# Binder substitutions against UPF0235 protein ENP46_02760

The target is UPF0235 protein ENP46_02760 from Chloroflexota, and the binder is a 63-residue minibinder.

Target sequence: MARFRVRVTPRAGRDALEGVHEGVLRVRVAAPPVAGAANEALVRLLARTLGVPRGAVRIVSGAAGRDKTVEVDDLDEAEVWRRLRLPPPTPPRAVNR

Starting binder sequence: SDEERAQRVSSRYVNRILALLREGRRDEALRAYREFRRFAEETGSPLALEVARWLLRRIEAAR

Structure prediction before any mutation:
């Protein structure tokens, strides 16, 4: 199970991962700025990119805002970042078990 | 306000339609979509019209 922070920008021209900035995954979605639509687009993009079922991706906090926390089942954090082709956002936390 | 109402109605239909699609109830999602499209057209809300176009694409992508 992996858990990480995401910041979502709606009304983009396309769905895209923009990289990690200050420990937060930045994501653009081609969805209108309505919470249910942006959330659906985010979950679909992540599930598709990670190669996991949609049900394995959940927004666990921040559903109404741009700043969200996401959980992914069946993958650890190292595997998530490898599949996203991005460096892990929080190395000090991995050391501080 | 009228904009706040369009936001609330749009959010309600998005949540309803997406839930129906996840349950495989595509015909019911289409019927709900037509109700919402009518609302969007009658109010002329740019947000609601944008949401209606997005919902149709989501329904068409579901089988």
């Amino acid at each position: 199970m992996a858990r990480f922070r995401v910041r979502v920008t709606p009304r983009a021209g396309r769905d895209a991962l923009e990289g990690v900035h200050e420990g937060v995954l930045r994501v653009r979605v081609a969805a209108p700025p309505v919470a249910g639509a942006a959330n659906e687009a985010l979950v679909r993009l992540l599930a598709r990119t990670l190669g996991v079922p949609r049900g394995a991706v959940r927004i666990v906090s921040g559903a109404a805002g741009r700043d969200k926390t996401v959980e992914v089942d069946d993958l650890d954090e190292a595997e998530v970042w490898r599949r996203l082709r991005l460096p892990p956002p929080t190395p000090p936390r991995a050391v501080n078990r | 306000s009228d904009e706040e109402r369009a936001q609330r109605v749009s959010s309600r239909y998005v949540n309803r339609i997406l839930a129906l699609l996840r349950e495989g109830r595509r015909d019911e999602a289409l019927r709900a979509y037509r109700e919402f499209r009518r609302f969007a057209e009658e109010t002329g809300s740019p947000l609601a019209l944008e949401v209606a176009r997005w919902l149709l694409r989501r329904i068409e992508a579901a089988r």

Every structure and every binding effect described here came from computation; none was measured in the laboratory.

## Q7G

The Q7G variant was predicted to bind about as well as the starting design, so Q7 stayed. Q7 sits on the binder's helix 1, where its side chain hydrogen-bonded to the backbone of the target's P33, in a loop. Glycine has no side chain to make that bond, and G7 had no lasting contact with the target. The hydrogen bond therefore seems to have added little to the predicted binding.

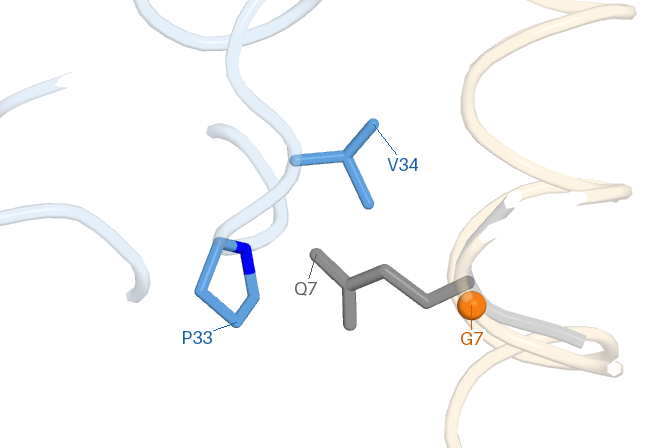
Close-up of Q7G near the target's P33 and V34, with the old side chain in gray, the new one in orange and the target's residues in blue. Here and below, any dashes link polar atoms that lie close in one sampled model; the text goes by what most predictions agree on, which may be fewer bonds.

## L47W

The L47W variant brought a large predicted loss, and L47 was kept. On the binder's helix 3, L47 rested against the target's P33 and V34, a small nonpolar patch. Tryptophan is also largely nonpolar but much bulkier, and the model found no dependable placement for this variant, so its new contacts cannot be read. A likely reason is that the space filled by leucine does not admit so large a ring system.

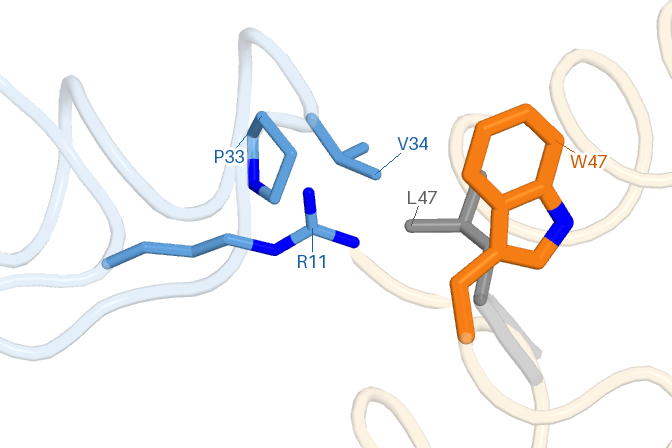
Close-up of L47W, laid onto the earlier design's pose, near the target's R11, P33 and V34.

## R58N

The R58N variant gave a plain predicted gain and became the best design so far. R58, on helix 3 of the binder, formed a salt bridge with the target's E40 but also lay against the target's R44, which carries the same positive charge. N58 gave up the salt bridge and hydrogen-bonded to R44 instead. Replacing a like-charge clash with a neutral, polar partner probably helped, and the binder's R22 still paired with E40. N58 was carried forward.

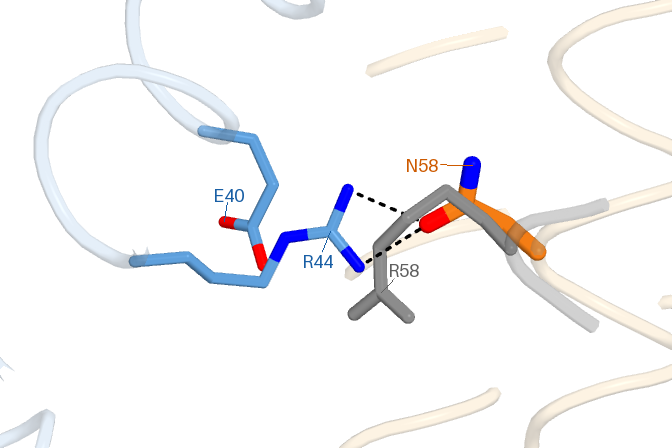
Close-up of R58N near the target's E40 and R44.

## Q7V/S11E/N58S

The Q7V/S11E/N58S variant suffered a large predicted loss, and none of its substitutions was kept. In the best design so far, Q7 hydrogen-bonded to the backbone of the target's P33, S11 on helix 1 only grazed the target's V34 and G36, and N58 hydrogen-bonded to the target's R44. The model could not place the variant reliably, so the fate of these contacts is unknown. With three changes made together, the predicted loss cannot be assigned to any one of them.

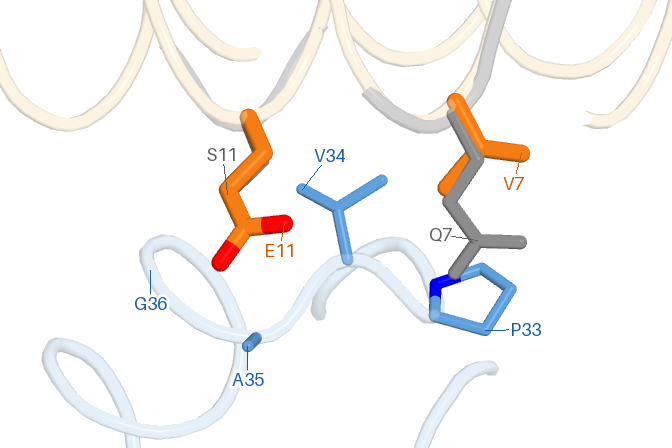
Close-up of Q7V and S11E, laid onto the earlier design's pose, near the target's P33, V34, A35 and G36.

## S11D/V14A/F36L

The S11D/V14A/F36L variant was predicted to boost binding plainly, and all three substitutions entered the best design so far. D11 gained hydrogen bonds from its side chain to the backbone of the target's A35 and G36, where S11 had made only slight contact. V14, also on helix 1, had rested against the target's G36 and A37; the smaller A14 kept only G36. Position 36, on helix 2, had no lasting target contact before or after, and the binder's S10 lost its contact with V34. The new hydrogen bonds are a plausible source of the predicted gain, but the three changes were never separated.

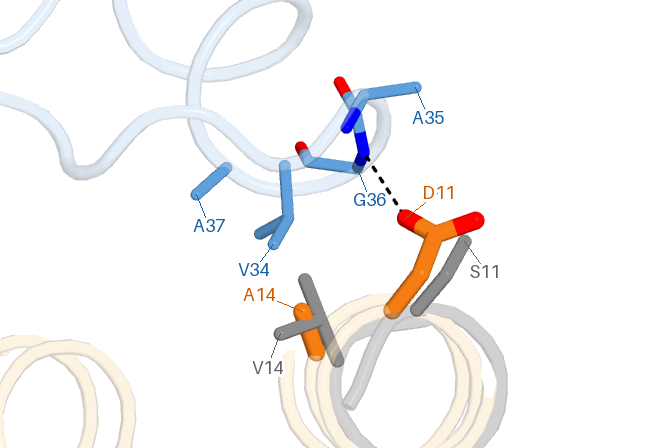
Close-up of V14A and S11D near the target's V34, A35, G36 and A37.

## R22E/L47F

The R22E/L47F variant showed a large predicted loss, and both original residues stayed. R22, on helix 1, formed a salt bridge with the target's E40 and also lay along the target's R54 despite their like charges. Glutamate would set a negative charge near E40, which probably hurt. L47 was again the residue facing P33 and V34, and phenylalanine is larger than leucine. The model offered no trustworthy pose, and the two effects cannot be separated.

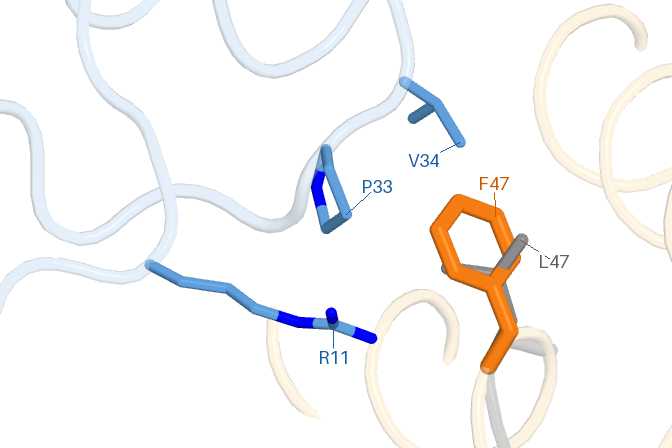
Close-up of L47F, laid onto the earlier design's pose, near the target's R11, P33 and V34.

## R22Y/E50Y/V51Y

With R22Y/E50Y/V51Y, the variant fell far behind the best design so far in predicted binding, and the substitutions were dropped. Two of them removed charges that had partners: R22 paired with the target's E40, and E50, on helix 3, paired with the target's R11 while also touching P32. V51, next along that helix, rested against P32 and V34. Tyrosine is uncharged, so it could restore neither salt bridge, which may explain part of the predicted loss. No reliable pose emerged to show more.

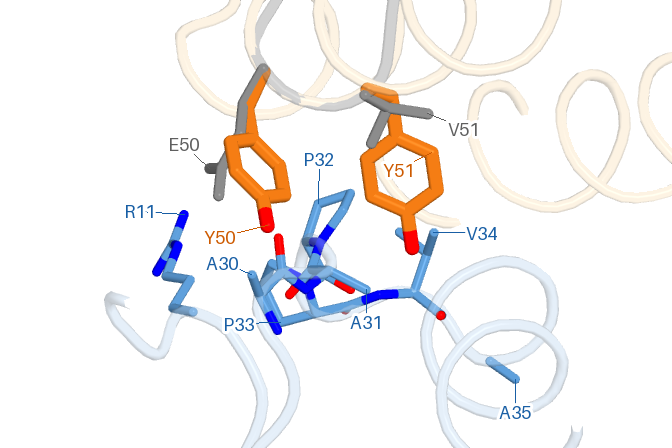
Close-up of E50Y and V51Y, laid onto the earlier design's pose, near the target's R11, A30, A31, P32, P33, V34 and A35.

## V51W

The V51W variant also gave a large predicted loss, so V51 remained. This substitution was made alone, so the predicted effect belongs to position 51. Valine had made compact nonpolar contact with the target's P32 and V34. Tryptophan keeps much of the nonpolar character but adds a great deal of bulk, and the modelled complex lost its dependable arrangement. Size is the likely problem here.

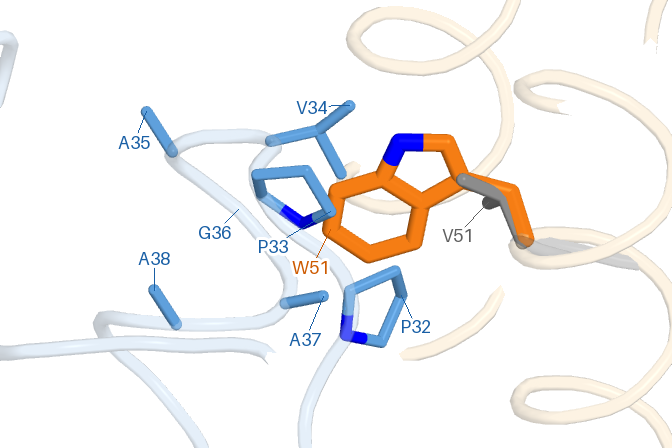
Close-up of V51W, laid onto the earlier design's pose, near the target's P32, P33, V34, A35, G36, A37 and A38.

## Q7V/F39Y

The Q7V/F39Y variant earned a plain predicted gain, and both substitutions were carried forward. V7 lost the hydrogen bond to the backbone of the target's P33 and only brushed against V34. Position 39, on helix 2 of the binder, had no steady contact with the target either before or after. These contacts do not explain the predicted gain, and the two substitutions were not tested apart. Q7V had also appeared in a variant with a large predicted loss, but with different partners and in an earlier design.

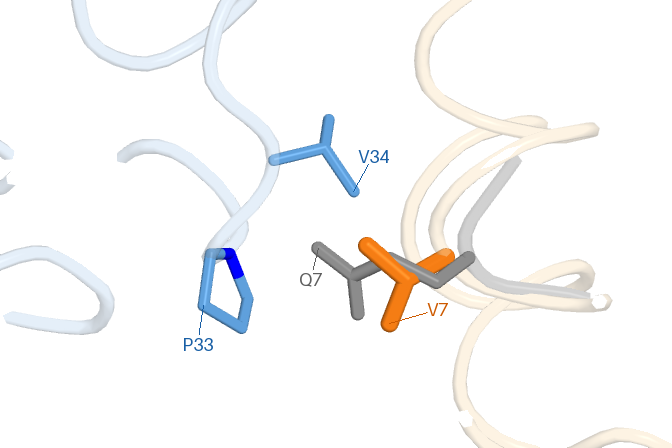
Close-up of Q7V near the target's P33 and V34.

## A14L/E50I

The A14L/E50I variant was predicted to diminish binding greatly, and A14 and E50 were retained. A14 sat against the target's G36, on a helix, while E50 made its salt bridge with R11. Leucine is much larger than alanine, and isoleucine cannot carry the charge that R11 had been paired with. Either change could have contributed, but without a confident model of the complex their shares stay unknown.

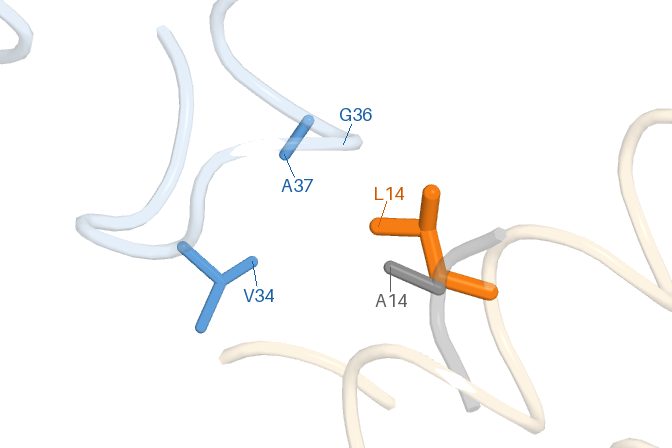
Close-up of A14L near the target's V34, G36 and A37.

## D11G/L18R/E50F

The D11G/L18R/E50F variant met a large predicted loss, and all three original residues stayed. Glycine at position 11 has no side chain to hydrogen-bond to the backbone of A35 and G36, as D11 had done. L18, on helix 1, had rested against the target's E40; arginine there could in principle attract that acid, yet the variant as a whole did poorly. Phenylalanine at 50 lacks the charge that paired with R11. The lost polar contacts are a reasonable suspect, though the pose was too uncertain to confirm it.

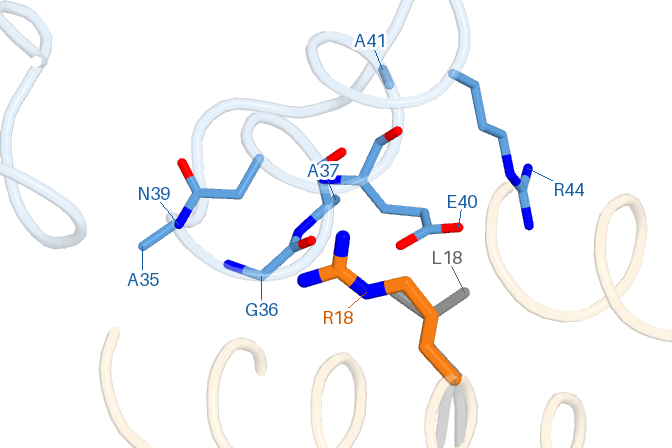
Close-up of L18R, laid onto the earlier design's pose, near the target's A35, G36, A37, N39, E40, A41 and R44.

## A14I

The A14I variant, a single substitution, produced a large predicted loss, and A14 was kept. This time the contacts could be read. I14 touched more of the target than alanine had, reaching V34, G36 and A37. Elsewhere, however, D11 lost its hydrogen bond to the backbone of A35, and R22 lost both its salt bridge with E40 and its contact with R54. The larger side chain probably disturbed its neighbours' polar contacts, costing more than its added nonpolar contact returned.

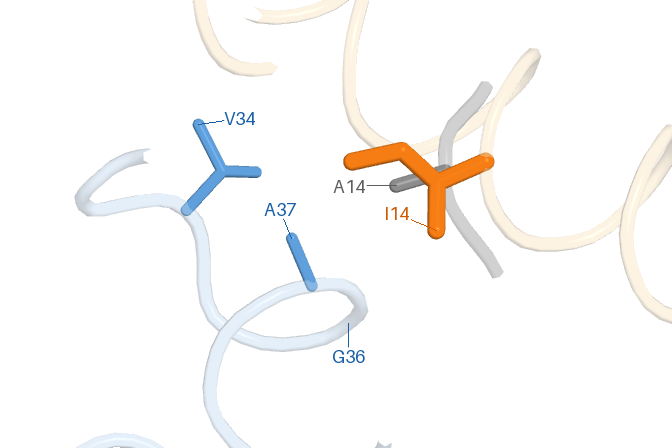
Close-up of A14I near the target's V34, G36 and A37.

## L47G/E50I

The L47G/E50I variant took a large predicted loss, and neither substitution was adopted. The binder shifted on the target. G47 made only slight contact with the target's R11, while I50 lay against R11, A12 and G13 without a salt bridge. D11 of the binder formed a new salt bridge with the target's R11 but lost its hydrogen bonds to the backbone of A35 and G36. A14 moved from G36 to P32, and V7 came to rest on R11. Losing leucine's nonpolar side chain and glutamate's charge together probably loosened the original arrangement.

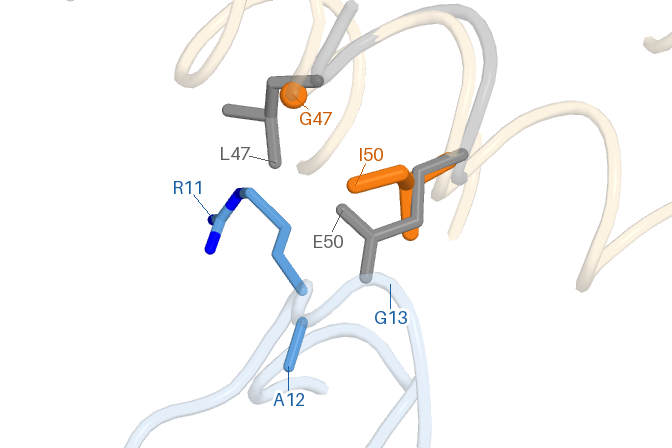
Close-up of E50I and L47G, with the old and new binders overlaid, near the target's R11, A12 and G13.

## L18N/E50W

The L18N/E50W variant had a large predicted loss, so L18 and E50 stayed. N18 still touched the target's E40, though as a polar residue rather than a nonpolar one. W50 lay against R11, P32 and P33, slightly more of the target than E50 had covered, but the salt bridge with R11 was gone. Extra aromatic surface apparently did not make up for the missing charge, although the change at position 18 may have contributed.

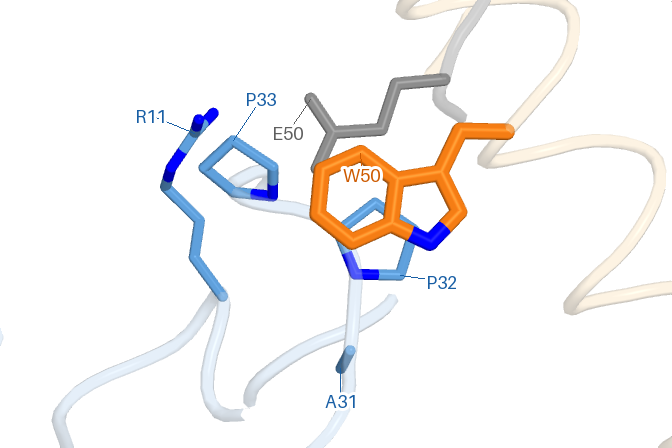
Close-up of E50W near the target's R11, A31, P32 and P33.

## E50L/W54Y

The E50L/W54Y variant was far weaker in predicted binding than the best design so far, and it was set aside. L50 kept its contacts with the target's R11 and P32 but not the salt bridge. W54, on helix 3, had hydrogen-bonded to the backbone of A30 and rested on A31, P32 and A37; Y54 kept those three contacts without the hydrogen bond. With the nonpolar contacts largely intact, the lost polar ones are the likelier cause, shared in unknown measure.

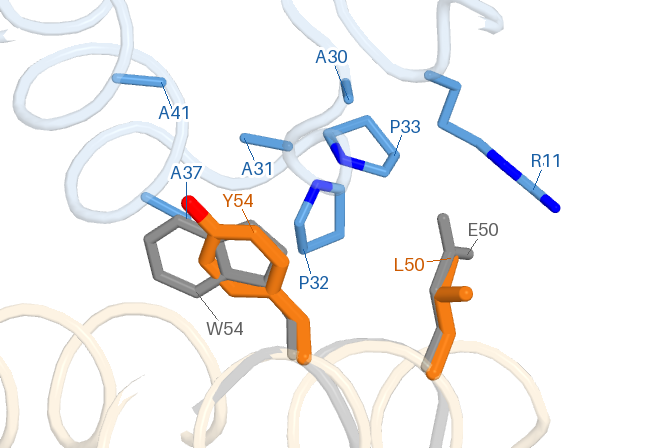
Close-up of W54Y and E50L near the target's R11, A30, A31, P32, P33, A37 and A41.

## L18F/R22A/E50G

The L18F/R22A/E50G variant brought a large predicted loss, and nothing from it was carried forward. Alanine at 22 and glycine at 50 removed both charged partners, one for the target's E40 and one for its R11. Phenylalanine at 18 put a larger, aromatic side chain where leucine had rested on E40. Losing two salt bridges at once is a likely reason, but the model gave no reliable pose, and the changes came together.

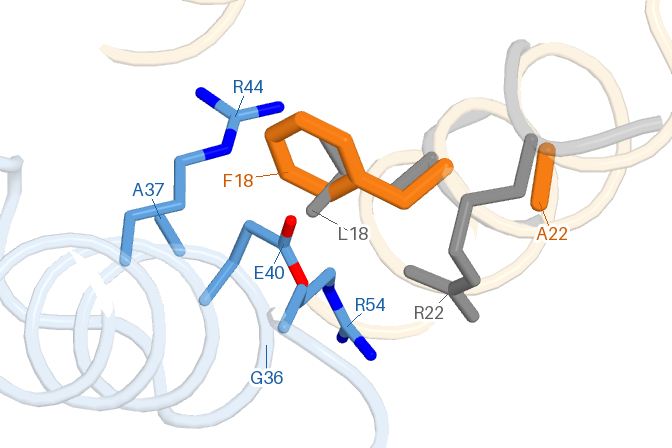
Close-up of L18F and R22A, laid onto the earlier design's pose, near the target's G36, A37, E40, R44 and R54.

## R22G

The R22G variant, again a single substitution, led to a large predicted loss, and R22 was retained. G22 had no lasting contact with the target, and the whole binder was modelled in a different pose. Glycine offers neither the positive charge that paired with the target's E40 nor the long side chain that lay along R54. Glycine can also loosen a helix, so the predicted loss may not come from the missing contacts alone.

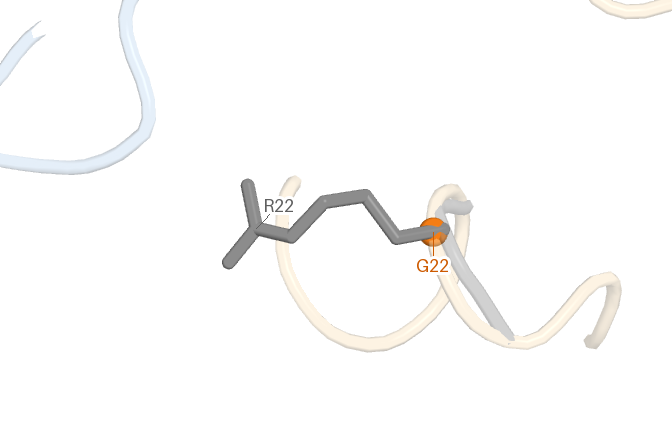
Close-up of R22G, with the old and new binders overlaid; no target residue is close enough to be drawn.

## The final design

The best design overall was the one that took in Q7V/F39Y. It carried Q7V, S11D, V14A, F36L, F39Y and R58N, and it showed a large predicted gain over the starting design, with a confidently modelled interface.

Final binder sequence: SDEERAVRVSDRYANRILALLREGRRDEALRAYRELRRYAEETGSPLALEVARWLLRNIEAAR

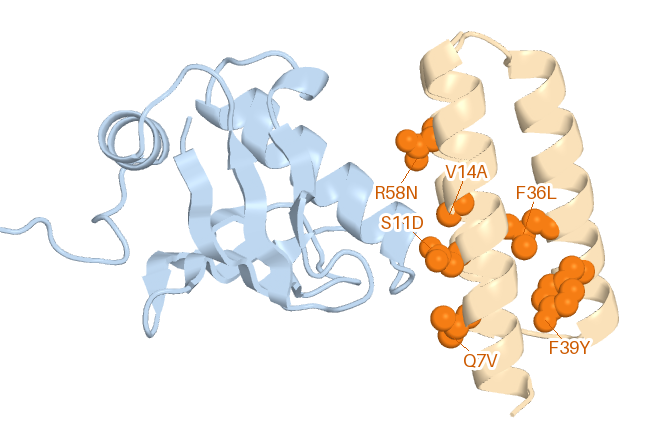
The whole final complex, with the target in pale blue, the binder in pale orange and the side chains that differ from the start shown as orange spheres.

## What this target wants from a binder

The predictions favor a binder that matches the target's charges at both ends of the interface and stays compact between them. Position 22 needs a positive charge for the target's E40: glycine alone there was predicted to be very costly, and glutamate, tyrosine and alanine all appeared in variants with large predicted losses. Position 50 appears to need a negative charge for R11. Every uncharged replacement came with a large predicted loss, though always alongside other changes.

Positions 47 and 51 favor modest nonpolar side chains against P32, P33 and V34. Tryptophan alone was predicted to be very costly at either one. Position 14 favors alanine beside G36, since isoleucine alone brought a large predicted loss despite touching more of the target.

Aspartate at 11 is favored for its hydrogen bonds to the backbone of A35 and G36, although its benefit was never isolated. Leucine at 18 and tryptophan at 54 are best kept, with the same caution, because their replacements were tested only in combination. At 58, asparagine is favored over arginine near the target's R44. Position 7 looks more tolerant, as losing its hydrogen bond made little predicted difference.

What to avoid, then, is bulk in the tight nonpolar patches, the loss of a paired charge, and a positive charge crowding R44. More contact did not by itself mean better predicted binding.